Side-chain replacements in a nanobody against a BrnT family toxin

The target is a bacterial BrnT family toxin: MLSFAWDDRKAAANLAKHGVGFTEATEAFHDPYGVELIDDRFDYGEDRFIIIAMARNRCLTVAYAESNDAVRLISARPSTRTEQDAYFKAQG

The starting nanobody, numbered sequentially along its chain: QVQLQESGGGLVQAGGSLRLSCAASGGTDSIRVMGWFRQAPGKEREFVAASLRVDGYTYYADSVRGRFTISRDNAKNTVYLEMNSLKPEDTAVYYCAAKERYVLNWGKPGSYDFWGQGTQVTVSS

Computed backbone of the complex, before any changes:
Amino acid sequence: MLSFAWDDRKAAANLAKHGVGFTEATEAFHDPYGVELIDDRFDYGEDRFIIIAMARNRCLTVAYAESNDAVRLISARPSTRTEQDAYFKAQG
Amino acid sequence: QVQLQESGGGLVQAGGSLRLSCAASGGTDSIRVMGWFRQAPGKEREFVAASLRVDGYTYYADSVRGRFTISRDNAKNTVYLEMNSLKPEDTAVYYCAAKERYVLNWGKPGSYDFWGQGTQVTVSS
Repeated sequence: MLSFAWDDRKAAANLAKHGVGFTEATEAFHDPYGVELIDDRFDYGEDRFIIIAMARNRCLTVAYAESNDAVRLISARPSTRTEQDAYFKAQG
Repeated sequence: QVQLQESGGGLVQAGGSLRLSCAASGGTDSIRVMGWFRQAPGKEREFVAASLRVDGYTYYADSVRGRFTISRDNAKNTVYLEMNSLKPEDTAVYYCAAKERYVLNWGKPGSYDFWGQGTQVTVSS
């Protein structure tokens, strides 16, 4: 069974840096119209993905990795204007 | 490859209940979202409900919220749609759908990778 997972130290650092808690970041996955990108900027040794989606009343950009057992959150931040534009363009 | 088989459709009087089942087989470990769509004659296929594998989150179209319940039996790789307080407007062919990429664009039919054959639900007045 899949579940969300994360490193607590990284979650605290992300909150301090970006103002986004990872619990809030999981709500981005609940947006039926979110947009996913494959994160191939580096060879991470694993598949990594980026979602741009609404959580509560703001657009978030959330990076994550996936395994058979978990969706592991890596980072989360408010989306840039360009990322917000990509989100709305995908809606068509 | 993933195959989906719906069952449980039929004729029911308004106010009645039906339970649809969708059994998934063939490589189901890759499935991240399962959902239900429906299509009435002359209309486009529309979203009904979905269940996310990652946390069990369920989401419903406004037209069915409070009347329909999606649930999942992990041991059987089966998703259910419990339909209560049925209305003539619920008459449609109901389709089960599955998506290998979670959780994104799961409100749109075009994002789903696998589809069942459909099961007819007819609600008489």

All structures and binding effects here are predictions, not measurements, and could be mistaken.

Q: What happens with Y57L/V103I, in the binder's CDR2 and CDR3?

A: Computed binding goes down sharply, and the variant cannot be placed reliably on the target. Binder Y57 had rested against target H30, while V103 had no consistent partner. Losing the aromatic ring may matter, but the two replacements cannot be separated. The starting design remains the running best.

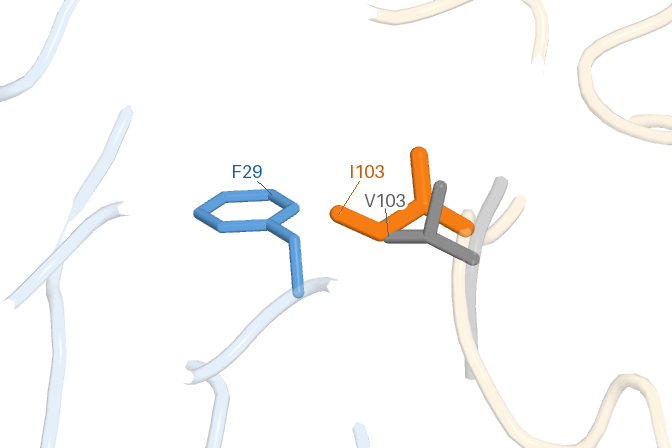
V103I laid onto the earlier pose near target F29, with the old side chain gray, the new one orange and the target blue. Dashes in these pictures mark polar contacts in a single prediction; the text counts only contacts that most of the models share.

Q: And Y59L, in CDR2?

A: Predicted affinity decreases greatly, with no dependable binding pose, so the replacement is dropped. Binder Y59 lies against target P32. Aromatic faces pair well with proline rings, which a branched leucine probably cannot imitate.

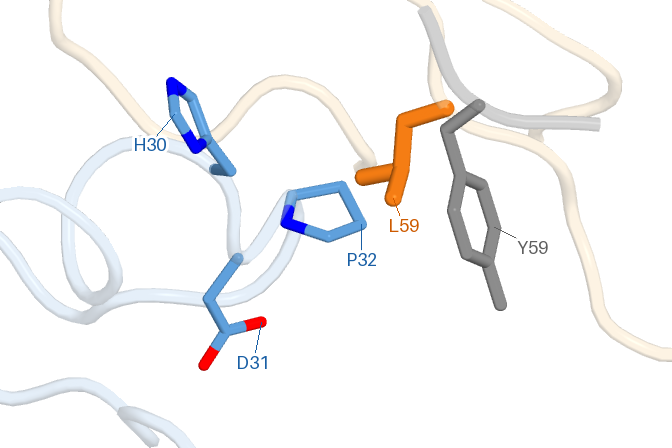
Y59L beside target H30, D31 and P32.

Q: What does Y102F do in CDR3?

A: Computed binding goes up, making this the running best. The tyrosine touched target F29 and V71; the phenylalanine keeps F29, and its backbone hydrogen-bonds to target Y64. This greasy patch may prefer a side chain without a hydroxyl. The gain comes even though binder R32 loses its packing against target E66, and binder N105 its backbone bond to target P32.

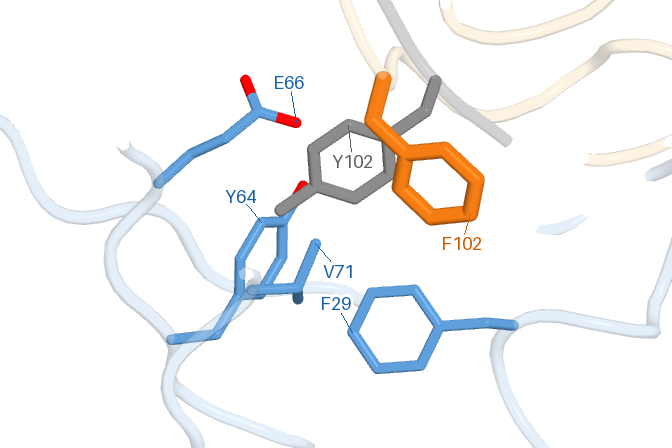
Y102F among target F29, Y64, E66 and V71.

Q: How does the charged replacement L104E fare in CDR3?

A: Predicted affinity is essentially unchanged, and the running best keeps its leucine. That leucine contacts target F29, G34 and I51, whereas glutamate only grazes target P32 and G34. Binder D55 gains packing against target H30. The leucine's hydrophobic contacts appear dispensable.

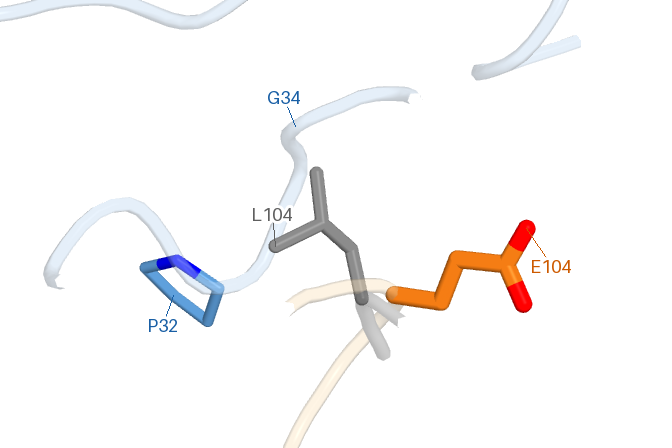
L104E near target P32 and G34, with the old binder laid onto the new pose.

Q: What about Y57F?

A: Computed binding stays about level, so the tyrosine is retained. Both rings lie against target H30, suggesting that the hydroxyl adds little.

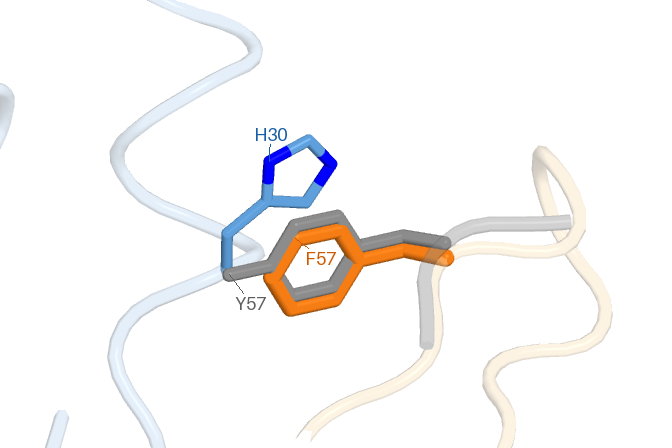
Y57F beside target H30.

Q: What follows from R53P in CDR2?

A: There is a large decrease in predicted affinity, and the proline is discarded. The arginine's packing against target L2 gives way to a backbone hydrogen bond with that residue. Binder F102 gains contact with target E66, but binder W106 loses its hydrogen bond to the backbone of target F29. Proline's rigidity may shift how the loops sit.

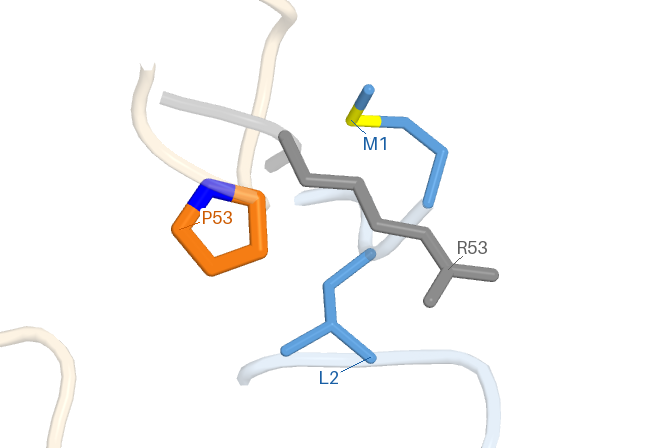
R53P near target M1 and L2.

Q: How about D55H, also in CDR2?

A: Computed binding goes far down, with no credible pose, and D55 stays. The aspartate touches target F4 and hydrogen-bonds to target H30. A compact carboxylate is a natural partner for histidine, and a bulkier, mostly neutral ring probably cannot take its place.

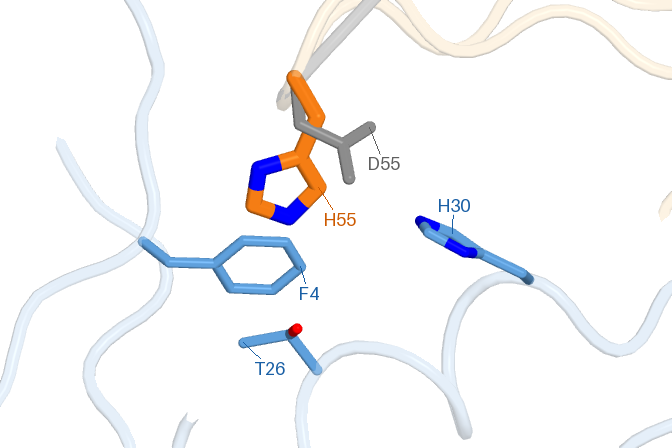
D55H laid onto the earlier pose, with target F4, T26 and H30.

Q: What does R32N/L52E/Y57D/F102L do across the three CDRs?

A: Predicted affinity decreases steeply, and the pose becomes uncertain. Binder R32 had touched target L2 and formed a salt bridge with target E66, which asparagine cannot do. The set also removes the rings facing target H30 and F29, and puts a charge at binder 52, which skimmed both. No single replacement can be blamed, and none is kept.

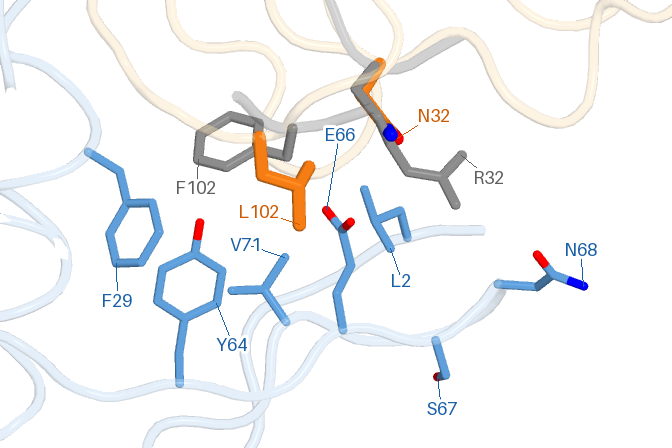
F102L and R32N laid onto the earlier pose, with target L2, F29, Y64, E66 and V71 among the residues drawn.

Q: And R32Y/R101V/K108T, in CDR1 and CDR3?

A: Again computed binding goes down heavily, leaving no trustworthy pose, and the set is dropped. Besides R32's salt bridge, it gives up binder R101, which lay on target F49, and binder K108, which touched target Y33 and hydrogen-bonded to the backbone of target A90. Removing three positive charges may suit this site's acidic residues poorly.

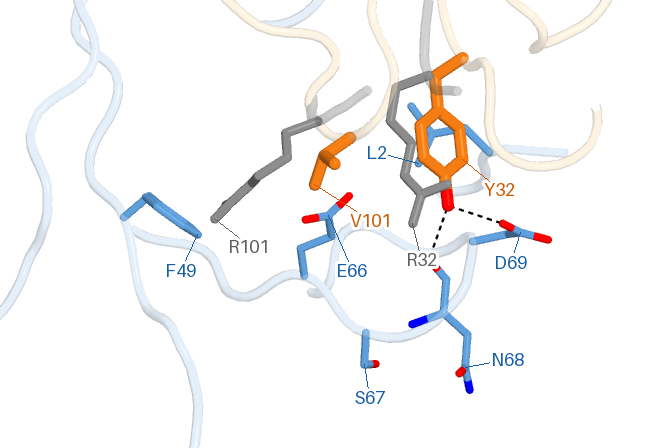
R32Y and R101V, with target L2, F49 and E66 among the residues drawn.

Q: What does R101I do alone?

A: Predicted affinity decreases, so R101 stays. The arginine reaches target F49, while isoleucine finds no lasting contact. Length and charge probably both help, since in the starting design this arginine also formed a salt bridge with target E36.

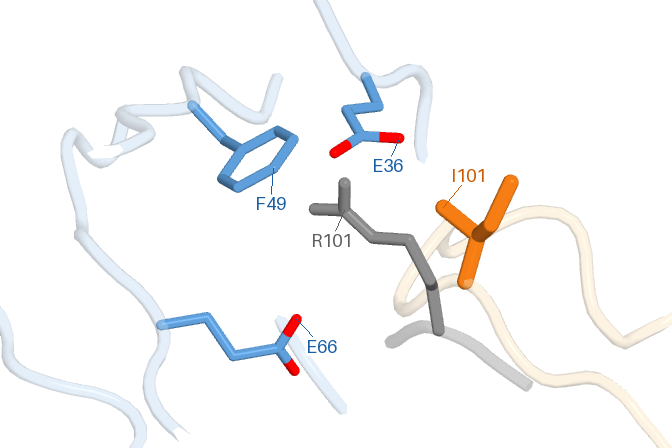
R101I near target E36, F49 and E66.

Q: How does R53L/G107K fare, in CDR2 and CDR3?

A: Computed binding goes down by a wide margin, and neither replacement is adopted. Binder R53 had touched target L2, and G107 had shared a backbone hydrogen bond with target P32. With no reliable pose for the variant, the contacts do not reveal the cause.

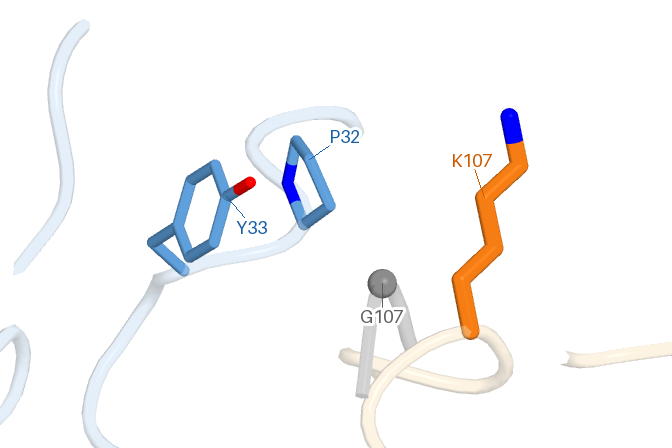
G107K beside target P32 and Y33.

Q: What comes of V103G/L104S/K108R, all in CDR3?

A: Predicted affinity increases, and all three enter the running best. Like the valine, G103 only brushes the target. S104 gives up target I51 but touches target F29 and D31 and forms backbone hydrogen bonds with target Y33 and G34. R108 still lies against Y33 and now bonds to the backbone of Y33 and G34 instead of A90.

Elsewhere, binder K99 and R101 engage target E36, by a salt bridge and by packing respectively, and binder F102 reaches target L2. Binder N105 loses its backbone bond to target G34. Smaller residues may let the loop settle closer, though the credit belongs to the set.

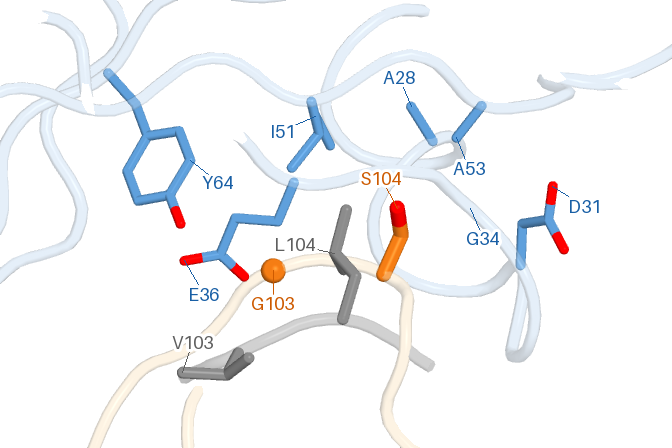
L104S and V103G, with target D31, G34, E36, I51 and Y64 among the residues drawn.

Q: What about Y57M/Y59N/G103K/S104R, in CDR2 and CDR3?

A: Computed binding goes down drastically, no convincing pose emerges, and the running best stands. The binder loses its rings against target H30 and P32, and gains long, charged side chains where G103 and S104 ran close to target F29. Lost packing, crowding or both could be responsible.

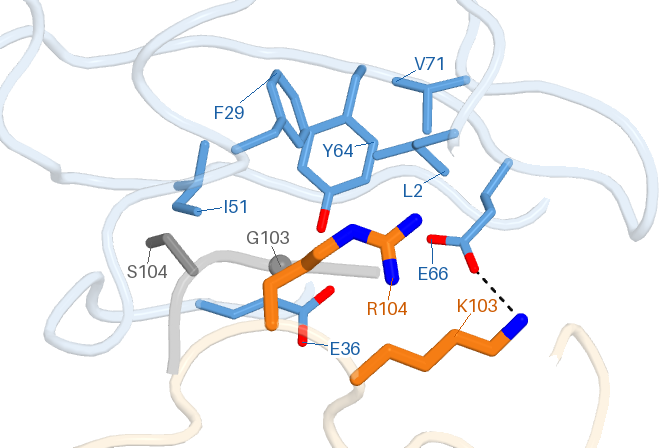
S104R and G103K, with target F29, E36, I51 and Y64 among the residues drawn.

Q: What is the effect of G107M/R108W in CDR3?

A: Computed binding goes up, and the pair is carried forward. M107 trades glycine's backbone bond to target P32 for packing against target Y33, a good partner for methionine. W108 loses the arginine's contacts and makes no stable ones of its own.

Binder R101 gains a salt bridge with target E66, while binder L52 and F102 settle against target F29 and Y64 respectively. Binder K99's salt bridge disappears, as does packing by binder R53 and F102 on target L2. The methionine is a plausible contributor but is not tested alone.

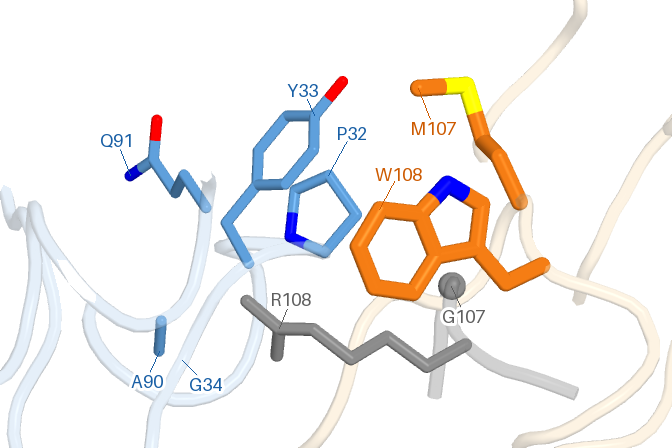
R108W and G107M near target P32, Y33, G34, A90 and Q91.

Q: How does D29Y/R53M/F102M/W108R fare, across the three CDRs?

A: Predicted affinity increases, giving a new running best. In CDR1, binder Y29 reaches target N68, where the aspartate had no regular partner. M102 keeps the phenylalanine's contacts with target F29, Y64 and V71. As before, binder 53 only grazes target L2 and binder 108 holds no firm contact. Binder framework residue N74 now meets target M1, while binder W106 loses contact with target H30. The added contacts may explain the gain, but no replacement is isolated.

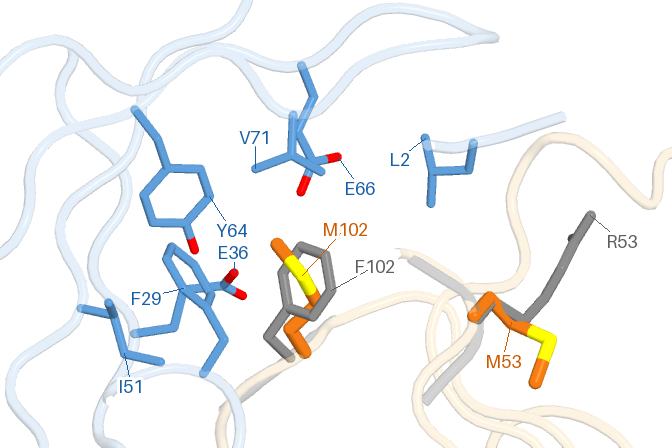
F102M and R53M, with target L2, F29, Y64 and V71 among the residues drawn.

Q: What does Y57R do?

A: Predicted affinity decreases markedly, with no dependable pose, and the tyrosine stays. Arginine replaces the ring against target H30 with a flexible, charged chain. Since phenylalanine is tolerated and every non-aromatic variant here fares badly, the ring seems to be what counts.

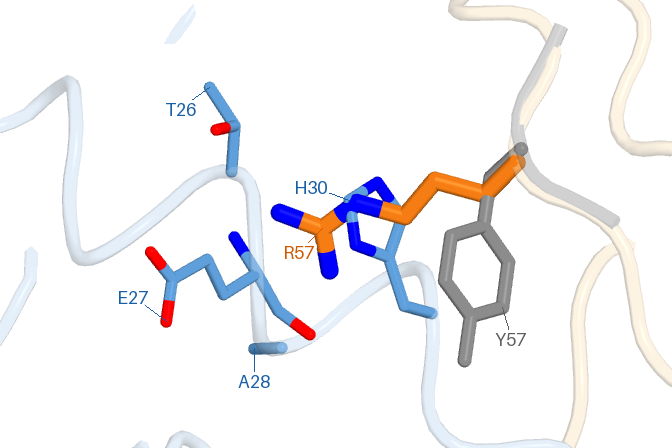
Y57R laid onto the earlier pose, with target T26, E27, A28 and H30.

The best design overall differs from the start by D29Y/R53M/Y102M/V103G/L104S/G107M/K108R. Its predicted affinity is far higher, and its interface is modelled with confidence.

Its sequence is: QVQLQESGGGLVQAGGSLRLSCAASGGTYSIRVMGWFRQAPGKEREFVAASLMVDGYTYYADSVRGRFTISRDNAKNTVYLEMNSLKPEDTAVYYCAAKERMGSNWMRPGSYDFWGQGTQVTVSS

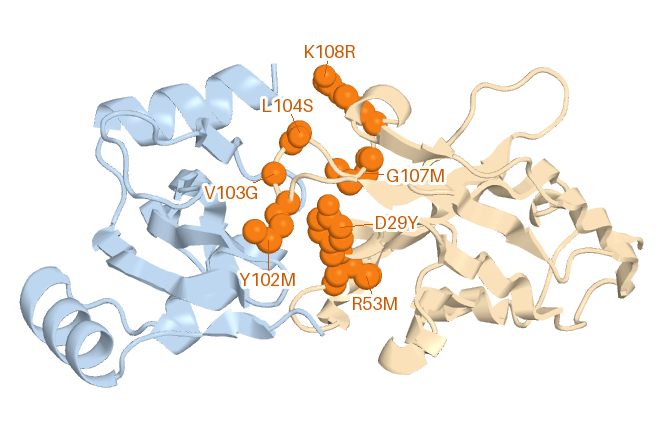
The final complex, with the target pale blue, the binder pale orange and side chains that differ from the start as orange spheres.

Against this target, the predictions favor a CDR2 with aromatic rings at binder 57 and 59, facing target H30 and P32, and an aspartate at binder 55 to hydrogen-bond with H30. Binder V54, never varied, covers target L2, S3, F4 and V71. Arginines at binder 32 and 101 complement the target's acidic E66 and E36.

In CDR3, they favor a hydrophobic side chain such as phenylalanine or methionine at binder 102, against target F29, Y64 and V71. Small residues at binder 103 and 104 and methionine at 107 accompany a close fit along target P32 to G34, where binder S104 and W106 make backbone hydrogen bonds. These choices, like tyrosine at binder 29, are supported only in combination.

The predictions argue against losing either of those CDR2 rings, and against proline at binder 53, histidine at 55 or a short, branched side chain at 101. Sets that remove binder R32 or put long, positive side chains at 103 and 104 also fare poorly.